# Substitutions in a nanobody against toxin YkfI

Target, toxin YkfI from Enterobacterales: MTIEQRYWQTIAGRLLAKYFGLALNDTDLCEAECVMALQEAGVRPFEAINNLVDKYHLVRLGASPFTPSSPYLRQAEELGVIGEHEL

Starting nanobody, numbered sequentially along the chain: DVQLQESGGGSVQAGGSLTLSCTASGLSPSRNIIGWYRQAPGKERELIATIFSNGRTTYKDSVQGRFIITRDNTGDNTKSTVTLQMNRLKPEDTAVYYCNTLGTLRSGRTWGQGTRVTVSS

All structures and binding effects here are model predictions, so experiments might show something different.

1. Status of F52->L/G103->H: predicted affinity falls far below that of the starting design, our first template. In the template, F52 of CDR2 rests on target L38, A41 and V43, while the G103 backbone in CDR3 hydrogen-bonds to target D28. The variant cannot be placed reliably, and either the lost ring or the added bulk could be responsible.

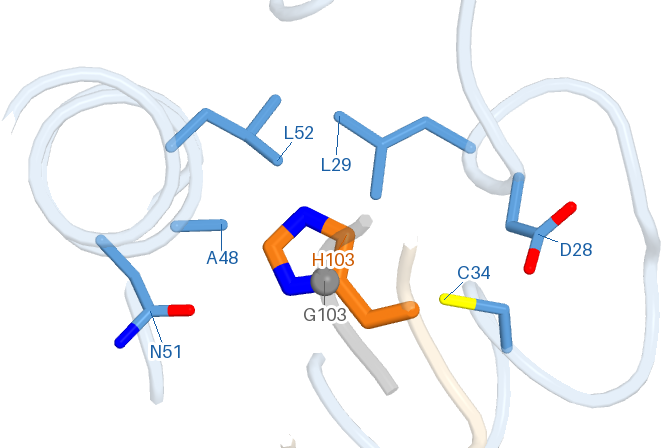
G103->H near target D28, L29 and C34, with the old side chain gray, the new one orange and target residues blue. Throughout, dashed lines are the polar contacts of just the one model drawn; the text follows the consensus of the predictions, so the two can differ.

2. In the model, L102->Y makes the binder much less sticky toward the target. This CDR3 leucine sits against C34 on a target helix, and with tyrosine no convincing complex forms. The spot may be too tight for a large ring with a polar tip.

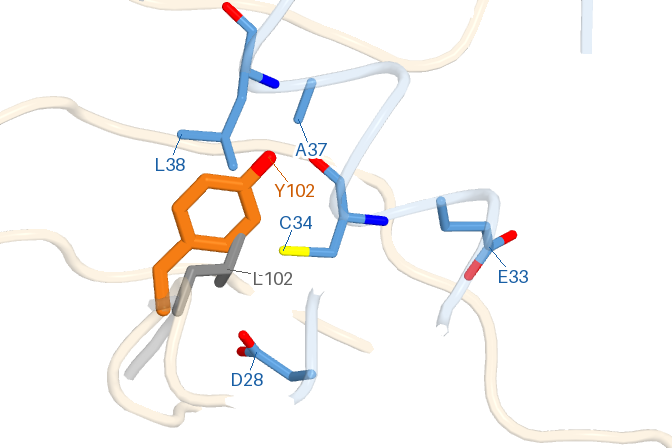
L102->Y, laid onto the template's pose, near target E33, C34 and L38.

3. If I33->A is made in CDR1, binding is expected to weaken. The isoleucine only grazes target L38 and N51, whereas the alanine lies against target D26. These contacts do not readily explain the loss.

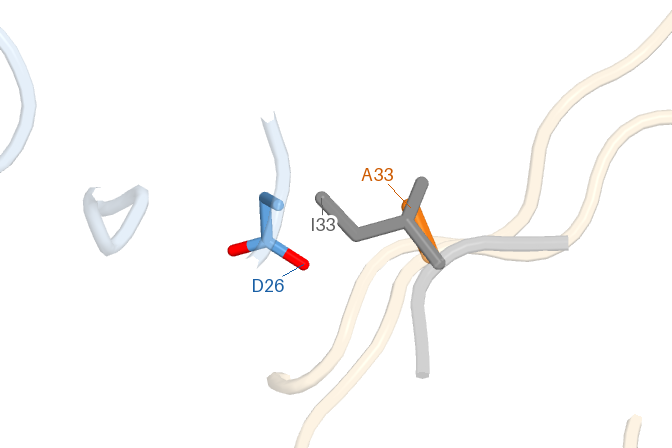
I33->A beside target D26, with the template laid onto the new pose.

4. Status of T58->I/R106->H: computed affinity is diminished. In CDR2, I58 adds target A37 to the threonine's contacts with E40 and A41. In CDR3, H106 keeps the hydrogen bonds to the target backbone at N25 and D26 and adds others to T27 and E31, but loses the arginine's packing against D28 and C30. That loss may matter, although the two substitutions cannot be separated.

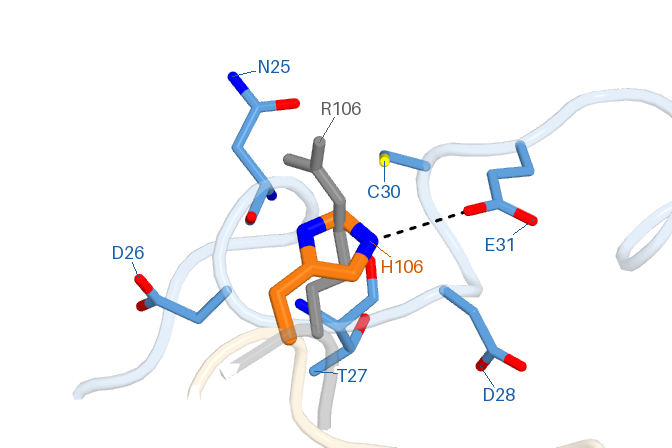
R106->H among target N25, D26, T27, D28, C30 and E31.

5. As modelled, R109->L greatly loosens the binder's hold. R109 in CDR3 forms a salt bridge with target E31, and the leucine variant has no well-defined position on the target. A positive charge plausibly suits this acidic stretch far better than a hydrocarbon does.

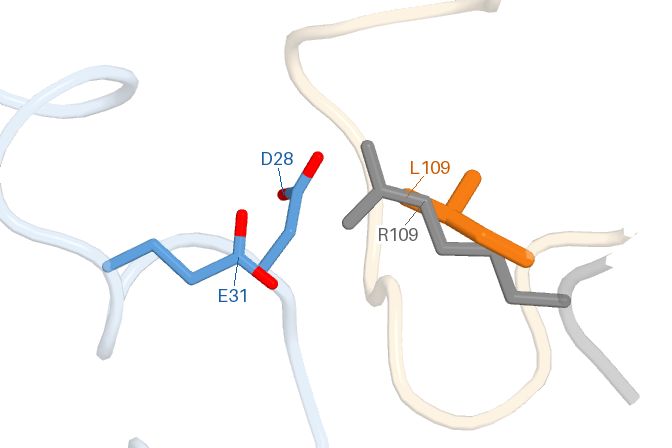
R109->L, overlaid on the template's pose, with target D28 and E31.

6. With T104->I, binding would probably be severely compromised. This CDR3 threonine hydrogen-bonds to target D28 through both backbone and side chain. Isoleucine replaces its hydroxyl with nonpolar bulk, likely a poor match for such a polar spot, and the variant's placement becomes uncertain.

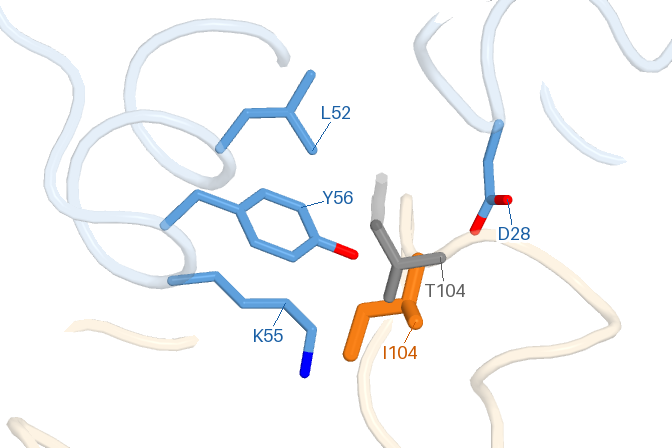
T104->I with target D28, L52, K55 and Y56.

7. Status of L105->Y: predicted affinity is sharply reduced. L105 in CDR3 leans on target Y56 and also hydrogen-bonds to it through its own backbone. Tyrosine gives no trustworthy complex, so from this variant alone either the ring or its hydroxyl could be at fault.

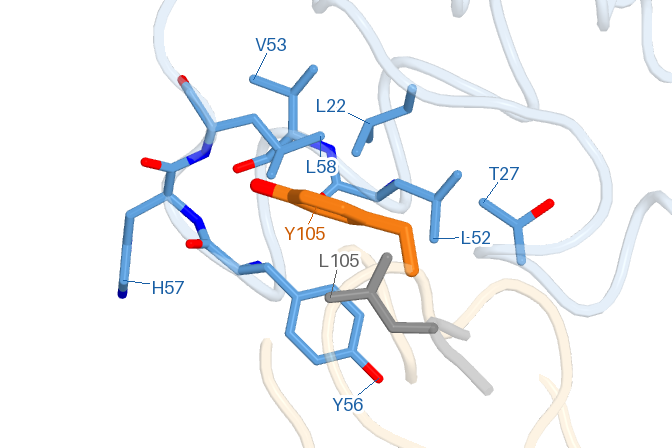
L105->Y, laid onto the template's pose, near target L22, T27, Y56 and L58.

8. In the prediction, L105->E renders the binder far less sticky, and no clear binding mode emerges. Glutamate puts a charge where leucine offers a nonpolar surface to target Y56, and it may also be repelled by target D26.

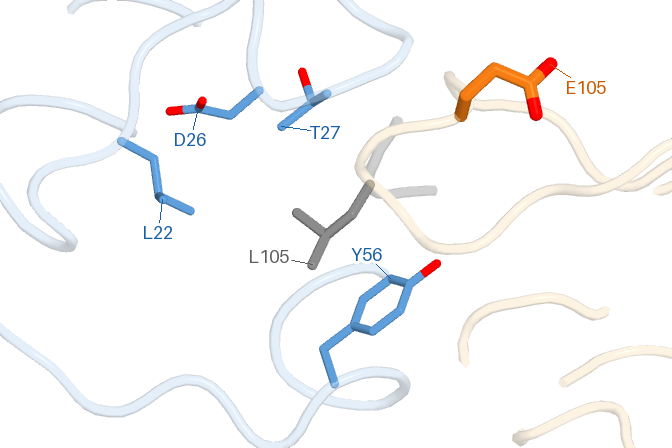
L105->E, overlaid on the template's pose, with target L22, D26, T27 and Y56.

9. If L105->V is made instead, binding is again expected to suffer badly. Valine is hydrophobic, yet the variant fails to dock convincingly. Its shorter, beta-branched side chain may meet target Y56 poorly or strain the loop.

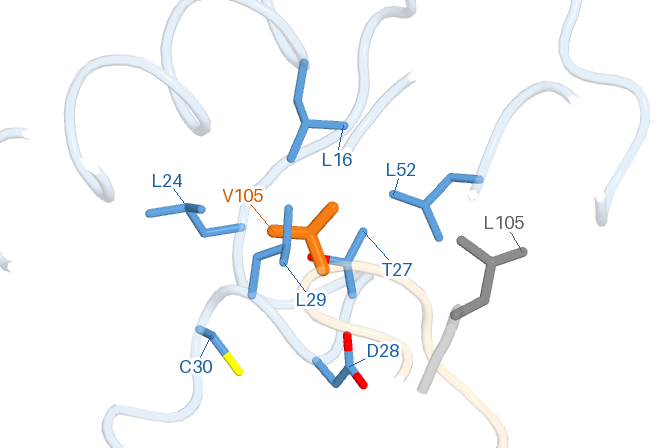
L105->V near target L24, T27, D28 and L52.

10. Status of L105->F: predicted affinity improves, and this variant becomes the template. Phenylalanine keeps both interactions with target Y56 and extends to L22, D26, T27 and L58, while binder R106 gains a salt bridge to target E31. The ring seems to cover a partly hydrophobic patch more fully, which points to the hydroxyl as tyrosine's problem.

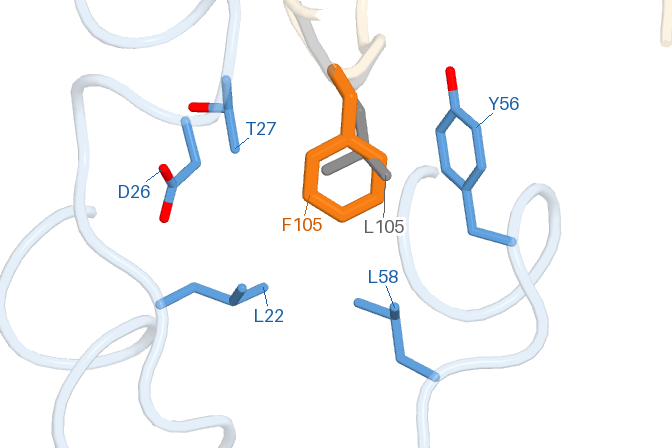
L105->F with target L22, D26, T27, Y56 and L58.

11. In the model, R106->Y leaves the binder much less sticky than the new template. Tyrosine preserves the backbone pairing with target D26 and lies along D26, T27, D28, C30 and E31. However, the hydrogen bond to target N25 disappears and the E31 salt bridge becomes a neutral hydrogen bond, which may be costly in this background.

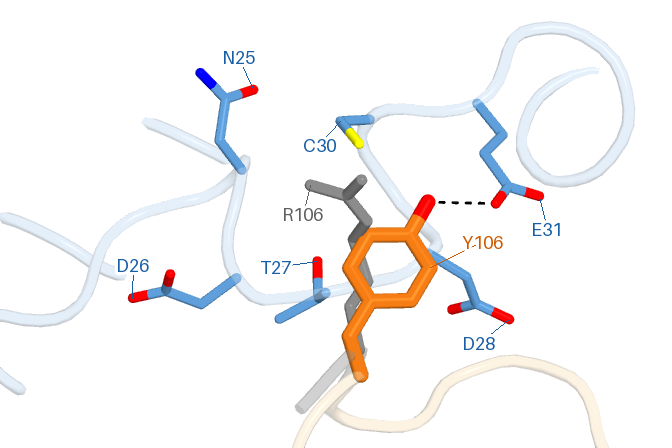
R106->Y with target N25, D26, T27, D28, C30 and E31.

12. If R56->V/R106->Y are made together, binding is predicted to improve, and both enter the template. Y106 makes the same contacts as in variant 11. In CDR2, V56 still touches target A41 but lacks the arginine's hydrogen bond to its backbone. Binder R109 gains a salt bridge to target D28, and binder F105 trades target L58 for L52 and loses its hydrogen bond to Y56. Comparison with variant 11 credits the reversal to R56->V, at least alongside Y106, though valine's own contact does not explain it.

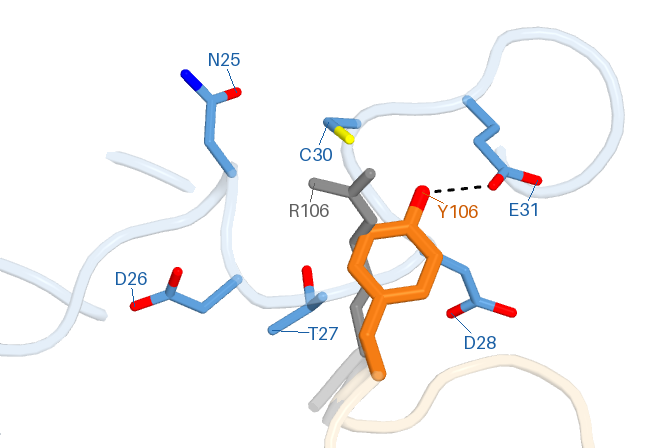
R106->Y in the double variant, with target N25, D26, D28 and E31.

13. Status of G103->K: computed affinity drops steeply. The glycine's backbone hydrogen bond to target D28 is lost, and the nanobody binds in a different orientation, with the lysine reaching target T27 and the N25 backbone. Even with a charge that suits the acidic target, there is probably no room here for a long side chain.

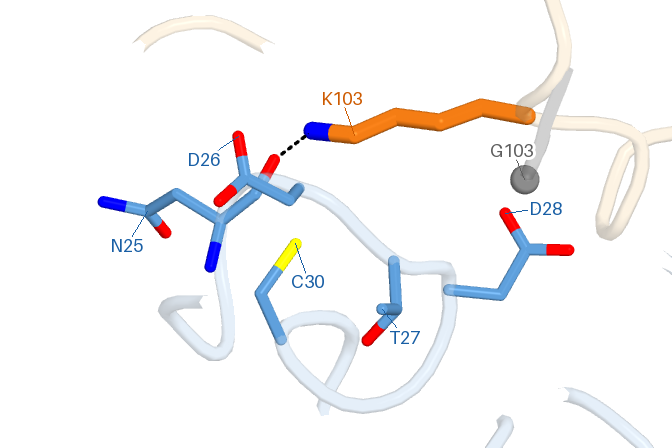
G103->K near target N25, T27 and D28, with the template laid onto the new pose.

14. As modelled, F105->I/Y106->F weakens the binder's grip greatly. I105 engages only target Y56, giving up L22, D26, T27 and L52. F106 keeps its packing but has no hydroxyl for target E31, and binder N32 and T104 lose hydrogen bonds to target K55 and Y56, respectively. Beta branching at 105 recalls the valine variant, but neither substitution can be singled out.

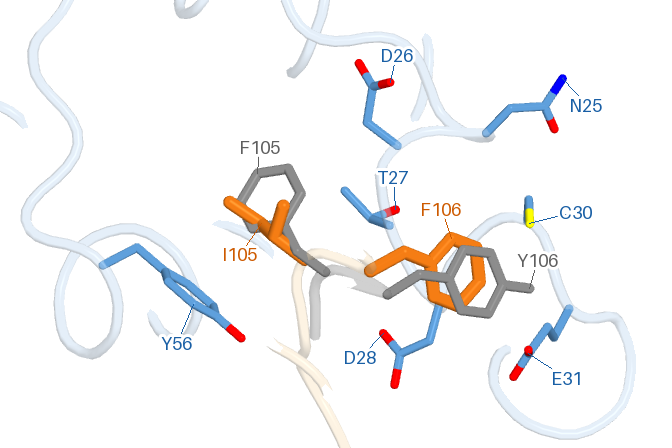
F105->I/Y106->F with target D26, T27, E31 and Y56.

15. With T104->D, binding is expected to strengthen, and the substitution joins the template. Aspartate preserves the backbone hydrogen bonds to target D28 and the hydrogen bond that threonine now makes to Y56. It also packs against Y56 and forms a salt bridge with target K55. That charge pair is the likely gain, even though binder R31 loses its bridge to target D54.

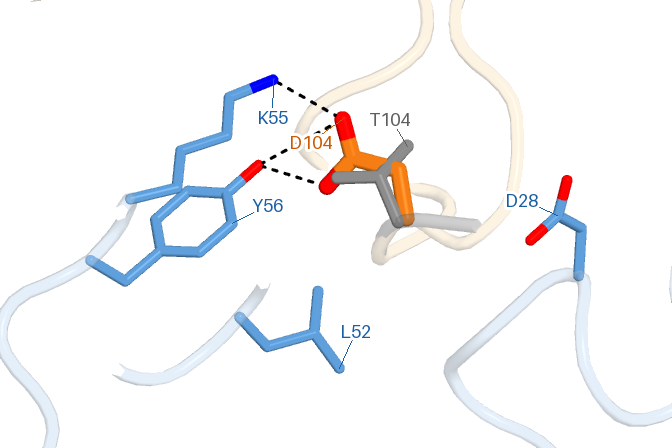
T104->D with target D28, L52, K55 and Y56.

16. Status of D104->E: predicted affinity is greatly diminished, and the binder no longer settles into a dependable position. The charge is unchanged, so geometry is the probable cause. One extra methylene may prevent the residue from engaging target K55 and Y56 while its backbone holds D28.

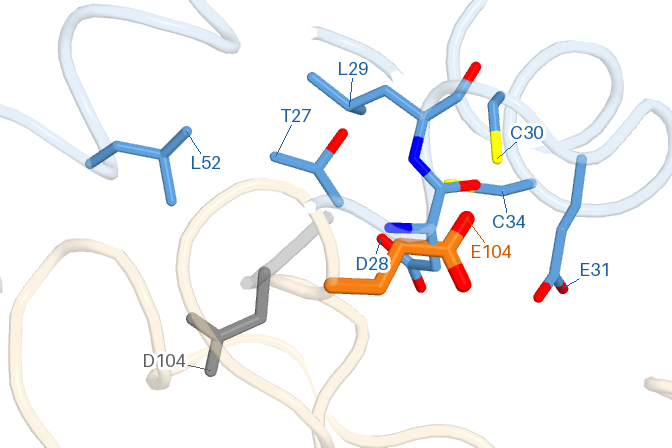
D104->E, laid onto the template's pose, near target T27, D28 and L52.

17. In the prediction, T50->L makes the binder far less sticky. T50 in CDR2 only brushes target A37, yet leucine leaves the arrangement of the complex unresolved. So light a contact explains little, though a larger residue might crowd the helix or neighboring binder side chains.

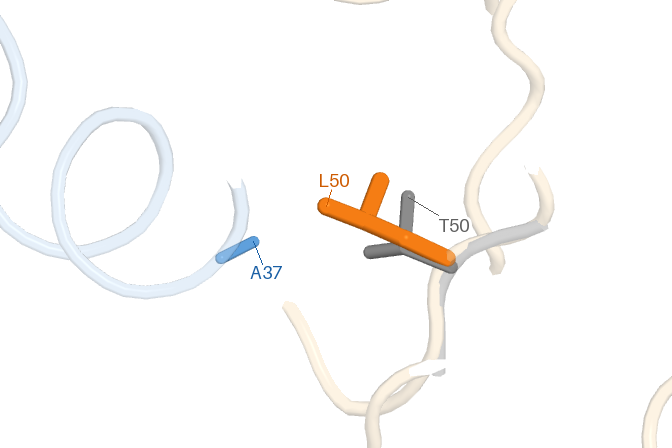
T50->L, overlaid on the template's pose, beside target A37.

18. If Y106->S is made, binding is expected to be much weaker. Serine keeps the backbone pairing with target D26 and adds a hydrogen bond to the T27 backbone, but forfeits the ring's packing and its hydrogen bond to E31. New salt bridges from binder R31 and R109 to target D54 and E31 apparently cannot replace that coverage.

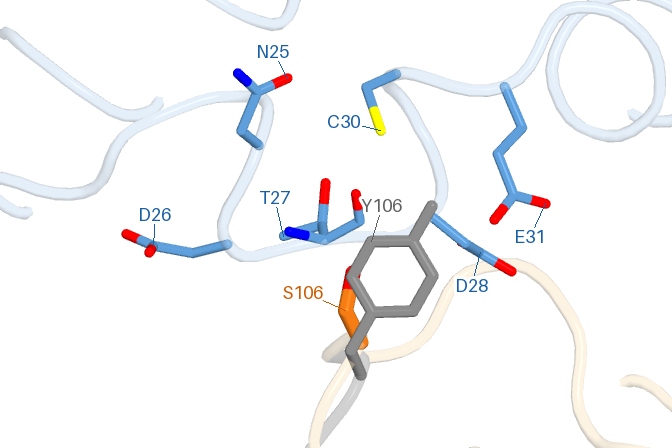
Y106->S with target D26, T27, D28, C30 and E31.

19. Status of F105->L: predicted affinity is about the same, and the template keeps F105. Leucine contacts only target Y56, losing L22, D26, T27 and L52, while binder Y106 picks up target N25. The ring's broader packing thus seems dispensable in this background, perhaps because D104 and Y106 now secure the loop.

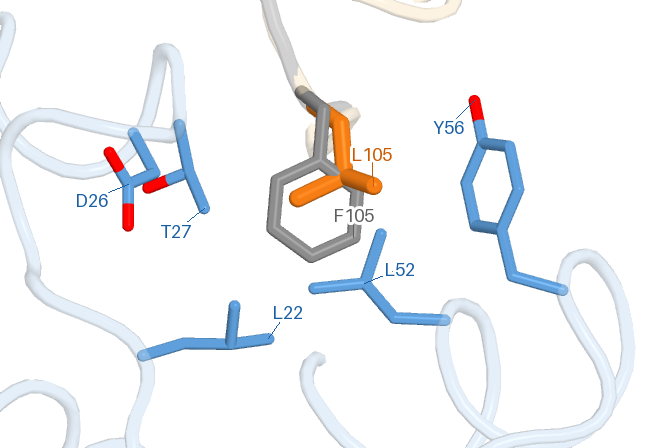
F105->L with target L22, D26, T27, L52 and Y56.

The best design carries R56->V/T104->D/L105->F/R106->Y and is predicted to bind far better than the start, with a confidently modelled interface: DVQLQESGGGSVQAGGSLTLSCTASGLSPSRNIIGWYRQAPGKERELIATIFSNGVTTYKDSVQGRFIITRDNTGDNTKSTVTLQMNRLKPEDTAVYYCNTLGDFYSGRTWGQGTRVTVSS

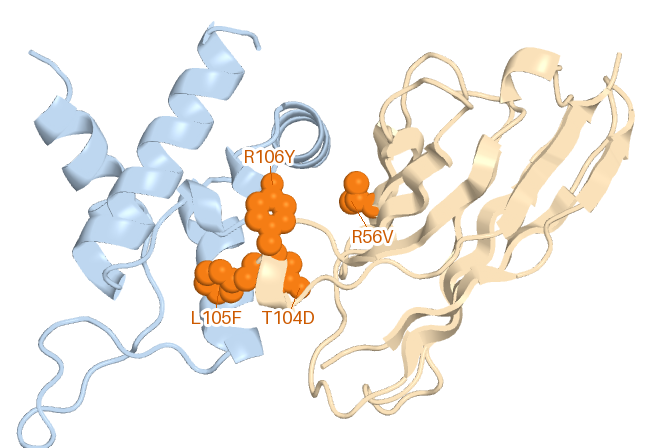
The final complex, with the target pale blue, the binder pale orange and binder V56, D104, F105 and Y106 as orange spheres.

The predictions favor a binder whose CDR3 pairs its backbone with target D26 and D28 and fits closely on either side. That means keeping leucine at 102 against target C34 and glycine at 103, with aspartate at 104 to reach target K55 and Y56. Position 105 wants phenylalanine or leucine against target Y56, the ring's advantage depending on background. Position 106 wants a large side chain that covers the acidic stretch and can hydrogen-bond: arginine, or tyrosine when accompanied by V56. Arginine at 109 supplies a countercharge for target D28 or E31.

Outside CDR3, binder F52, V56 and T58 cover the largely nonpolar patch from target A37 to V43. Binder N32 hydrogen-bonds to target K55, and framework L47 and K60 hold target E33 despite the like charge of binder E46 nearby, although no variant tests these positions.

The predictions disfavor added bulk at binder 50, 102 and 103, alanine at 33, isoleucine or glutamate at 104, polar or beta-branched residues at 105, a small residue at 106, and loss of the charge at 109. Even conservative substitutions in CDR3 can be costly in the model, so length and shape appear to matter as much as chemical class.